The target is the large ribosomal subunit protein eL30 from a Candidatus Diapherotrites archaeon: MDANIEIRRAVDTGKVLFGTRESEYSLKMGEGQILILPQNTPVLNVEMLTHVASLSNIPVYRFNGTALELGSVCGKPFVISSLLVLDQGKSKASELTNAPQAAAPEQVSEHNEDAPAKPKRARKKKAVAEDEEN

The starting design is a 74-residue minibinder: EIEFEFKPEYVEKVKKILEAAREAFGDSRRSYDDMGENLLMMYGYAEYIPELKDYDAYFEVEDDRVIIRYVRKN

Predicted starting complex, target first:
């Protein structure tokens, strides 16, 4: 089972929600088949979403990549920090947390992409774009 | 109130991202907050996300500038 293929199929043939707020709202309503979180989602958001999902008995899959990579998998030009699958459609996305051989599509050790250089010093805030880097 | 203004060289890309996000997210208050959080993550400002939970995200989009304006919900 290839997680990227199943995730994309869920987006293309099913129904998903992008984003922390939309995911939280639907999880609290008891909706969702599986929650997908990339590795670089802010820790407090991961803790909150995982907690709400557990109360609704919705499994959480930790996508083995960054939010930017998850956006690419979904065919979107933006990062996706949280993906709630409401209807997997023709995919097997709800099975991503099953069975061990799919649990580690890469080596189990964390992948170390060391920090990309980030723009700093934003008081009154100015964003600096990084194309495709995460 | 907190503002994030994009440099002119990034404005066209950010506009395209916002168009795609509008098609994907919908038109709720939550969807605008999520679009703002996604942009903050993309441009290296994810550390501000926890403190913006009490704020609403508004987008000011003009031909040559884009600003995210966060306004306290109270």
């Amino acid at each position: 089972m290839d997680a990227n293929i199943e995730i994309r199929r869920a987006v293309d043939t099913g129904k998903v929600l992008f984003g922390t707020r939309e995911s939280e709202y639907s999880l609290k309503m008891g909706e969702g088949q599986i929650l997908i979180l990339p590795q670089n989602t802010p820790v407090l958001n991961v803790e909150m979403l995982t907690h709400v999902a557990s109360l609704s008995n919705i499994p959480v899959y930790r996508f083995n990549g960054t939010a930017l990579e998850l956006g690419s998998v979904c065919g979107k030009p933006f990062v996706i920090s949280s993906l709630l699958v409401l209807d997997q459609g023709k995919s097997k996305a709800s099975e991503l947390t099953n069975a061990p051989q799919a649990a580690a599509p890469e080596q189990v050790s964390e992948h170390n992409e060391d920090a990309p250089a980030k723009p700093k010093r934003a008081r009154k805030k100015k964003a600096v774009a990084e194309d495709e880097e995460n | 109130e907190i503002e994030f203004e994009f440099k002119p060289e990034y404005v066209e890309k950010v506009k395209k991202i916002l168009e795609a996000a509008r098609e994907a997210f919908g038109d709720s208050r939550r969807s605008y907050d999520d679009m703002g959080e996604n942009l903050l993550m993309m441009y290296g400002y994810a550390e501000y996300i926890p403190e913006l939970k009490d704020y609403d995200a508004y987008f000011e989009v003009e031909d040559d500038r884009v600003i995210i304006r966060y306004v306290r919900k109270n």

The site combines a hydrophobic patch with a polar edge. The patch consists of target Phe18, on a strand, and the loop residues Pro77, Phe78 and Val79, with Pro42 nearby. The edge runs through target Gly19 into a helix carrying Thr20, Arg21, Glu22 and Tyr25. The binder lays its first helix against the two phenylalanines, while its second helix reaches from the polar edge to Val79 and Pro42. All structures and binding effects described here come from computation, and none has been measured. Each mutant is compared with the template, meaning the best design up to that point.

The first mutant makes two replacements in the binder's first helix, Ala20→Met and Ala21→Met. Ala20 rests against target Pro77 and Phe78, and Ala21 against Phe78. The pair is predicted to strengthen binding, and the mutant becomes the template. Met20 now touches Pro77 and Met21 touches Phe78. As the pose shifts, binder Met42 also reaches Phe78, while binder Glu37 loses its salt bridge to target Arg21. Longer nonpolar side chains probably cover this patch more fully than methyl groups can, though the gain cannot be assigned to either methionine alone.

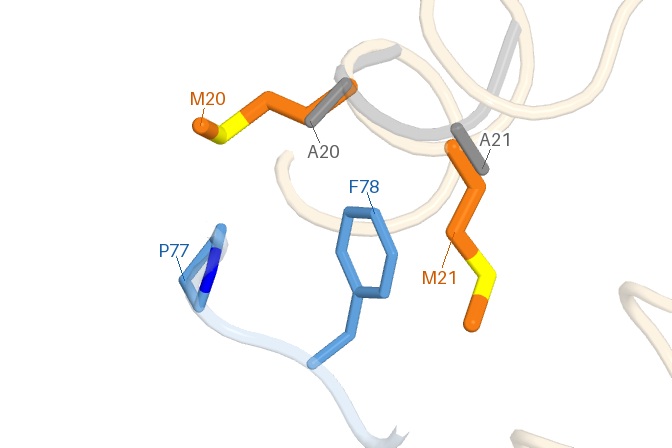
Ala20→Met and Ala21→Met beside target Pro77 and Phe78, with old side chains in gray, new ones in orange and target residues in blue. Each close-up shows one of several predicted models, with close polar atoms joined by dashes; the discussion ignores those that don't recur across predictions.

Asp33→Tyr, in the second helix, replaces a residue that lies against target Arg21 and forms a salt bridge with it. The result is a predicted gain, and Tyr33 is carried forward. The tyrosine still lies against Arg21, which in the adjusted pose gains a salt bridge to binder Asp56 and a hydrogen bond to the backbone of binder Tyr55. Binder Ser31 meets target Glu22, and binder Pro50 leaves target Leu44. An aromatic ring is a good partner for arginine, and the likely benefit is that it supplies a broad surface while another aspartate takes over the charge pairing.

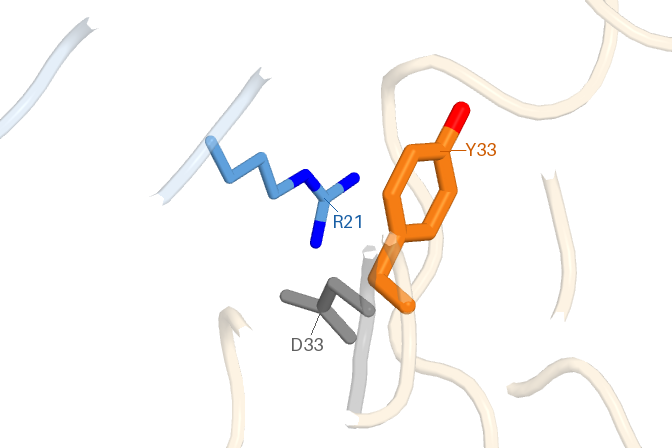
Asp33→Tyr next to target Arg21.

In the third helix, Lys53→Tyr changes a residue whose backbone hydrogen-bonds to target Arg21. This mutant scores far below the template and is set aside. Tyr53 lacks that bond, and instead hydrogen-bonds to target Glu24 and lies against Glu24 and Met48. Binder Leu52 picks up target Thr20, but binder Ile49 comes off target Pro42. The rigid ring may pull the helix away from a seating that a long, flexible side chain allows.

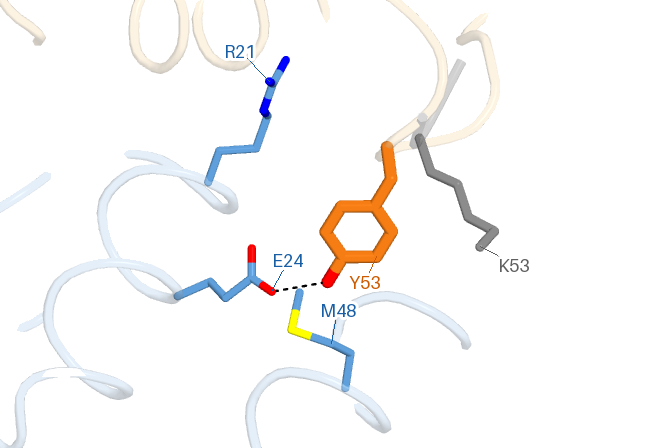
Lys53→Tyr with target Arg21, Glu24 and Met48.

Met42→Glu puts an acid in the second helix, where the methionine touches target Phe78 and Val79. A large predicted loss follows, and Met42 stays. Glu42 reaches only Val79, and its neighbor Met41 loses its own contact with that valine, although binder Ala24 gains one with Phe78. The probable cost is a carboxylate partly shielded from water by nonpolar residues that offer it no countercharge.

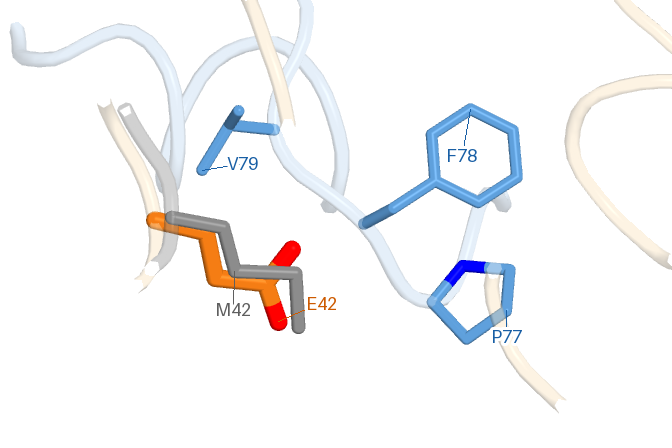
Met42→Glu with target Pro77, Phe78 and Val79.

Glu51→Leu alters a third-helix residue that has no consistent contact with the target. The mutant scores about level with the template, which is retained. The pose moves, but leucine finds no steady partner either, so this position probably contributes little to the interface.

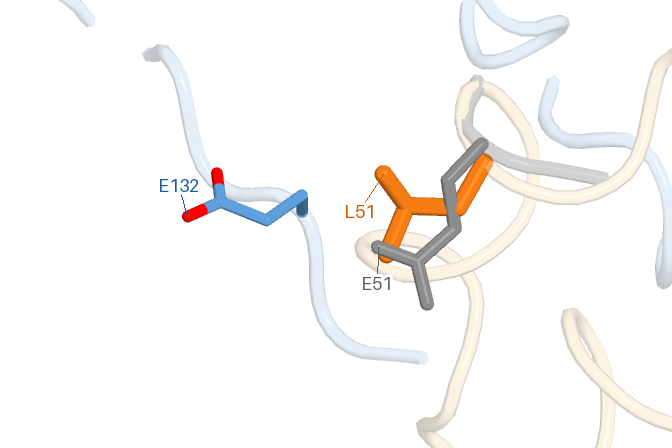
Glu51→Leu, shown with target Glu132.

Lys53→Arg returns to the residue whose backbone bonds to target Arg21. Predicted binding is essentially unchanged, and the template keeps its lysine. Arg53 preserves the backbone bond, touches target Leu44 and hydrogen-bonds to target Asn45. Binder Tyr45 also bonds to the backbone of Arg121 in the target's highly charged C-terminal tail. These additions bring no evident advantage. Taken with the tyrosine mutant, the result suggests that position 53 suits a flexible, basic residue that leaves the backbone bond in place.

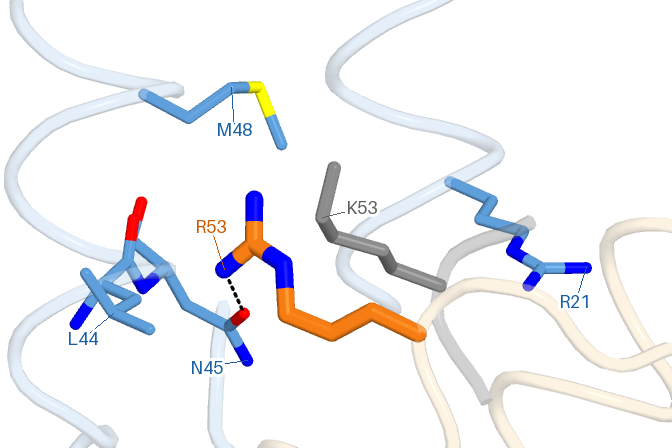
Lys53→Arg among target Arg21, Leu44, Asn45 and Met48.

Phe25→Val shortens a first-helix side chain that sits against target Phe18 and Phe78. It is predicted to weaken binding greatly and is dropped. Valine only grazes Phe18 and Glu22 of the target. Binder Ala24 moves onto Phe78 and binder Glu37 bonds to target Ser81, but binder Met42 loses Phe78 and binder Ser31 loses Glu22. The large, flat ring appears to fit the two target phenylalanines in a way that a small, branched side chain cannot.

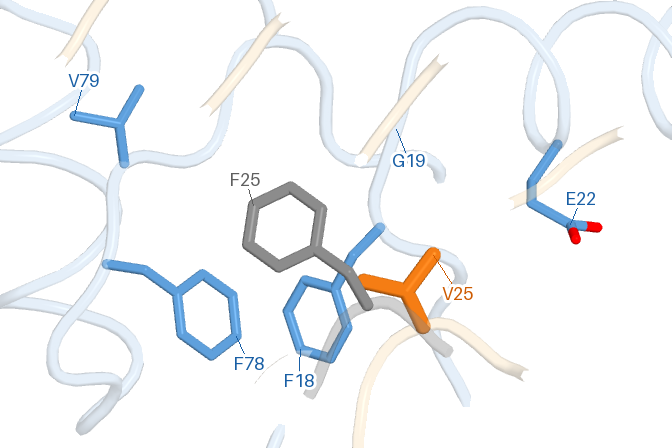
Phe25→Val with target Phe18, Gly19, Glu22, Phe78 and Val79.

Ile2→Lys falls in the binder's first strand, where the isoleucine makes no regular contact with the target. The mutant scores far below the template, so Ile2 remains. No reliable placement on the target emerges, and contacts cannot explain the loss. One possibility is that the isoleucine supports the binder's own fold, a job a charged residue would do poorly.

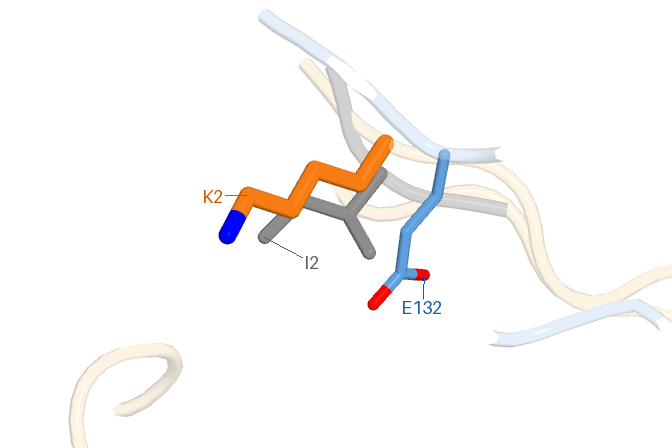
Ile2→Lys overlaid on the template's pose, with target Glu132.

Phe25→Leu offers an aliphatic side chain in place of the ring that touches target Phe18 and Phe78. The predicted loss is large, and the template is unchanged. Leucine still touches both phenylalanines, but the binder settles differently: its Met20 and Ala24 meet Phe78, its Glu37 bonds to target Ser81, and its Ser31 leaves target Glu22. Much of this rearrangement also occurs with valine. Hydrophobic contact alone therefore seems insufficient, and the ring's size and shape may set the position of the whole binder.

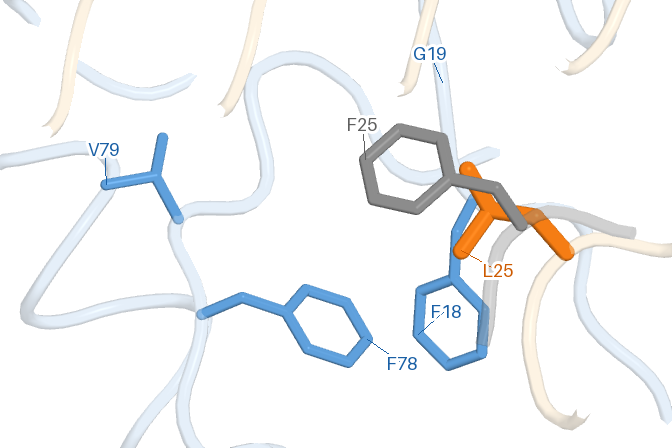
Phe25→Leu with target Phe18, Gly19, Phe78 and Val79.

Glu3→Ile, in the first strand, replaces a residue with no lasting target contact. This mutant scores above the template and takes its place. The pose shifts, yet Ile3 has no steady target partner, so the contacts do not account for the gain. Isoleucine favors strand conformations more than glutamate does and might steady the fold, but that is conjecture.

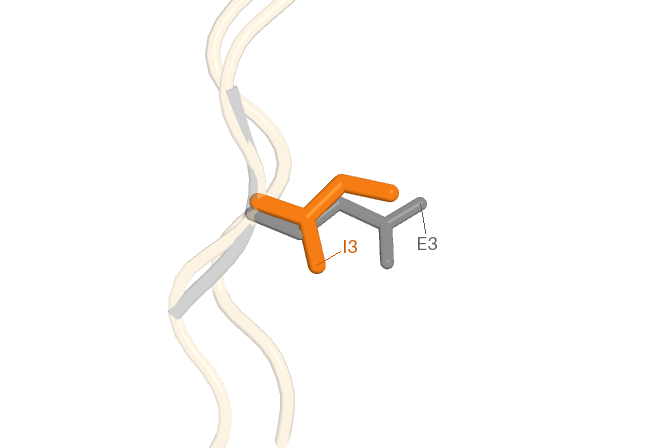
Glu3→Ile with the previous binder overlaid on the new pose, and no target residue near enough to draw.

Ile49→His changes the third-helix residue that leans on target Pro42. It is predicted to weaken binding and is not adopted. Histidine holds no steady contact with the target, and binder Phe25 slips off target Gly19, while binder Phe4 meets Ala127 in the target's tail. The more polar ring is probably a poorer match for the proline's hydrocarbon surface.

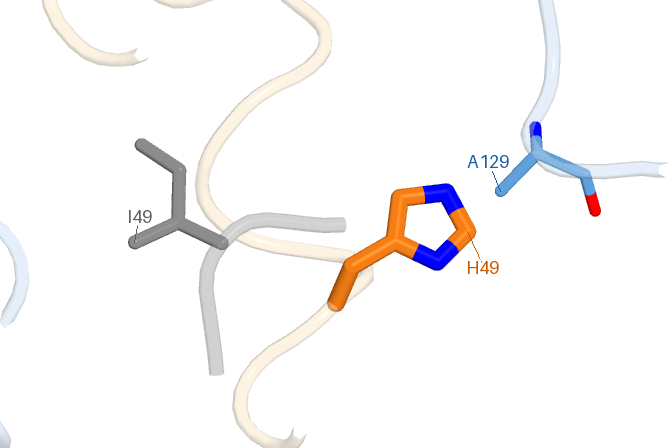
Ile49→His with the template overlaid on the new pose, shown with target Ala129.

Lys7→Phe and Asp34→Thr come together. Lys7, in a binder loop, has no steady target partner. Asp34, in the second helix, lies against target Gly19, Thr20 and Arg21 and hydrogen-bonds to the backbone of Thr20, Arg21 and Glu22. The double mutant scores far below the template, and neither replacement is kept. Thr34 touches Gly19 and bonds to Glu22, but the backbone network is gone. Binder Ser28 and Arg30 lose their hydrogen bond and salt bridge to target Glu22, and binder Phe25 leaves Gly19. New contacts, including binder Phe7 with target Arg123 and binder Tyr33 with target Asn45, do not compensate. Aspartate is well suited to capping the exposed backbone NH groups at the start of a helix, so its removal is the likelier cause, though this mutant cannot separate the two replacements.

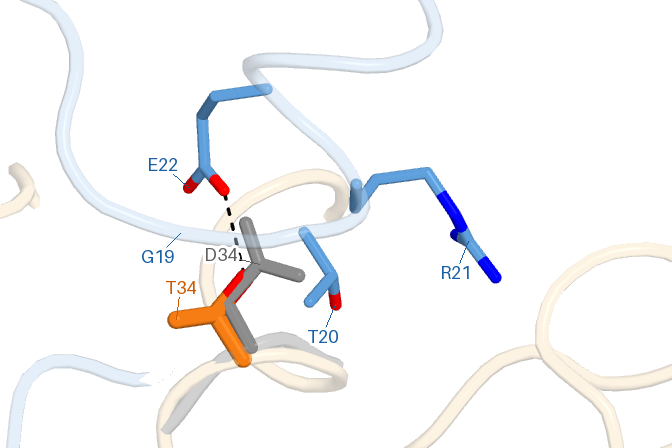
Asp34→Thr with target Gly19, Thr20, Arg21 and Glu22, the template overlaid on the new pose.

Asp34→Glu keeps the charge and adds a methylene to the side chain that bonds to the backbone of target Thr20, Arg21 and Glu22. This is predicted to weaken binding sharply, and Asp34 is retained. The model finds no dependable pose, so new contacts cannot be described. Charge alone is apparently not enough, and the cap probably needs a carboxylate held at aspartate's shorter reach.

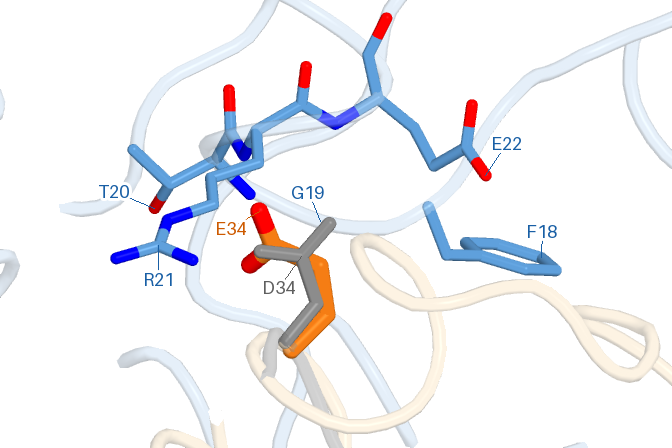
Asp34→Glu overlaid on the template's pose, with target Phe18 through Glu22.

Phe25→Thr introduces a small polar residue where the ring now touches target Phe18, Gly19 and Phe78. The outcome is a large predicted loss, and the phenylalanine stays. The complex cannot be modelled with confidence. Like valine and leucine, threonine lacks the aromatic surface this spot seems to need, and it also brings a hydroxyl into nonpolar surroundings.

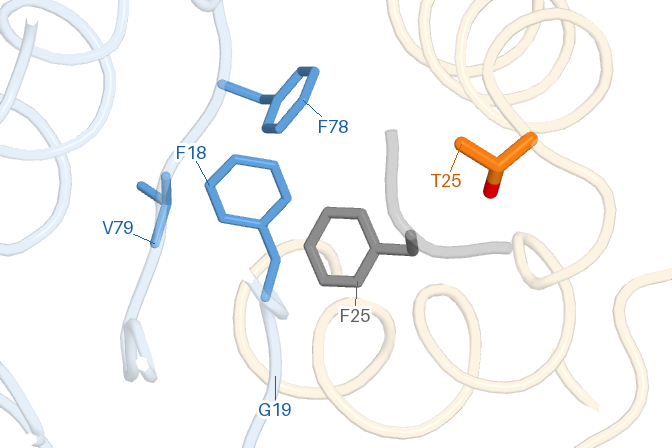
Phe25→Thr overlaid on the template's pose, with target Phe18, Gly19, Phe78 and Val79.

Tyr33→Leu is paired with Lys73→Tyr. Tyr33 lies against target Arg21, and Lys73, near the binder's C-terminus, places a like charge close to the same arginine. Together the replacements score far below the template and are discarded. Leu33 still touches Arg21 and Tyr73 has no steady contact, but the arginine loses its links to binder Tyr55 and Asp56, and binder Ser31 leaves target Glu22. Binder Phe6 and Tyr45 pick up Pro119 in the target's tail. The lost contacts are those that arrived with Tyr33, which suggests that its ring helps position Arg21, although Tyr73 may share the responsibility.

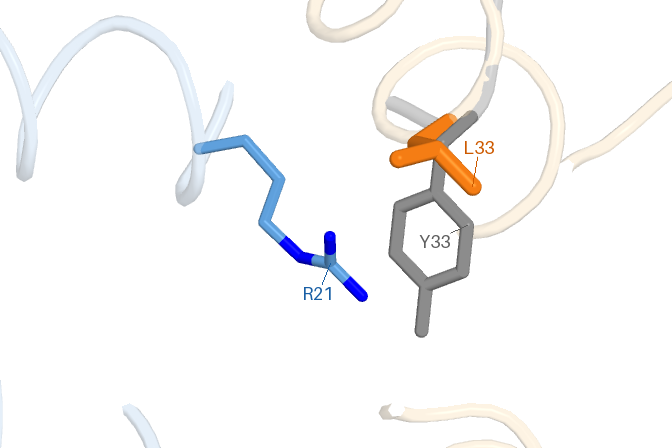
Tyr33→Leu overlaid with the template on the new pose, beside target Arg21.

Tyr10→Phe and Glu37→Asp affect the first and second helices. Tyr10 has no regular target contact, while Glu37 hydrogen-bonds to target Thr20 and Asn45. The combination gives a predicted loss, leaving the template as it is. Phe10 also lacks a steady partner, Asp37 only brushes Thr20 and Asn45, and binder Phe25 loses target Gly19. Aspartate is plausibly too short to make the hydrogen bonds, but an effect of the missing tyrosine hydroxyl cannot be excluded.

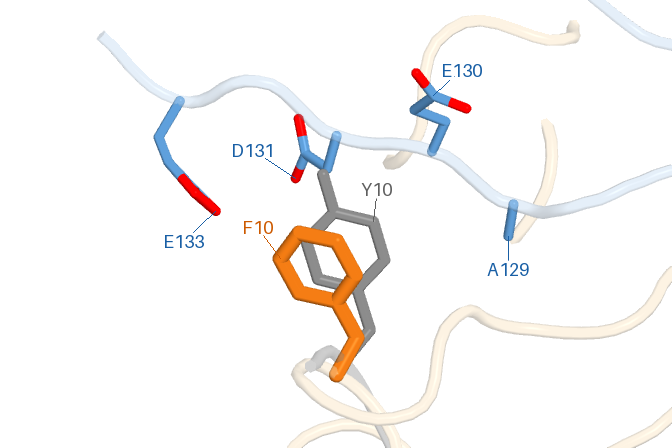
Tyr10→Phe with the template overlaid on the new pose, near target Ala129, Glu130, Asp131 and Glu133.

The best design overall carries Glu3→Ile, Ala20→Met, Ala21→Met and Asp33→Tyr: EIIFEFKPEYVEKVKKILEMMREAFGDSRRSYYDMGENLLMMYGYAEYIPELKDYDAYFEVEDDRVIIRYVRKN

It scores far above the starting design in predicted binding, and its interface is modelled with confidence.

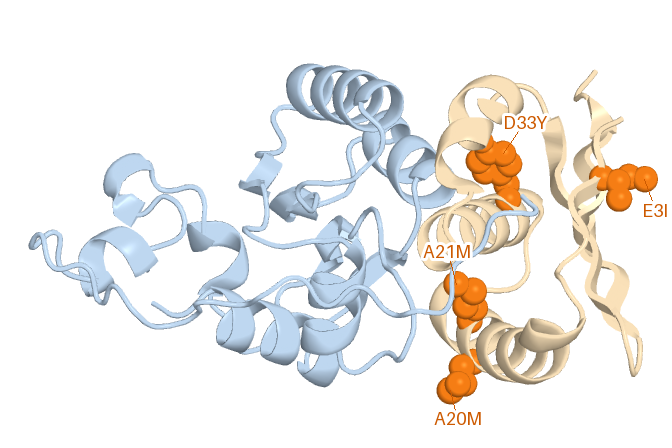
The final complex, with the target in pale blue, the binder in pale orange and side chains that differ from the start as orange spheres.

For this target, the predictions favor generous nonpolar coverage of Phe18, Pro77, Phe78, Val79 and Pro42. On the binder, that means phenylalanine at 25, the methionine pair at 20 and 21, methionine at 42 and isoleucine at 49. Binder Ile17, Asn38 and Met41 also contact this surface, though none was varied. Along the polar edge, the predictions favor aspartate at binder position 34 to cap the target helix, tyrosine at 33 against target Arg21 with binder Asp56 supplying the countercharge, and probably glutamate at 37 to reach target Thr20 and Asn45. Lysine and arginine serve about equally at 53, and isoleucine is preferred at 2 and 3 for reasons the interface does not reveal.

The predictions argue against smaller, nonaromatic residues at binder position 25, an acid at 42, histidine at 49, tyrosine at 53 and even a conservative lengthening of Asp34. Contacts with the target's tail never accompany a predicted gain, so they are a poor reason to disturb the hydrophobic patch or the bonds around target Arg21 and Glu22.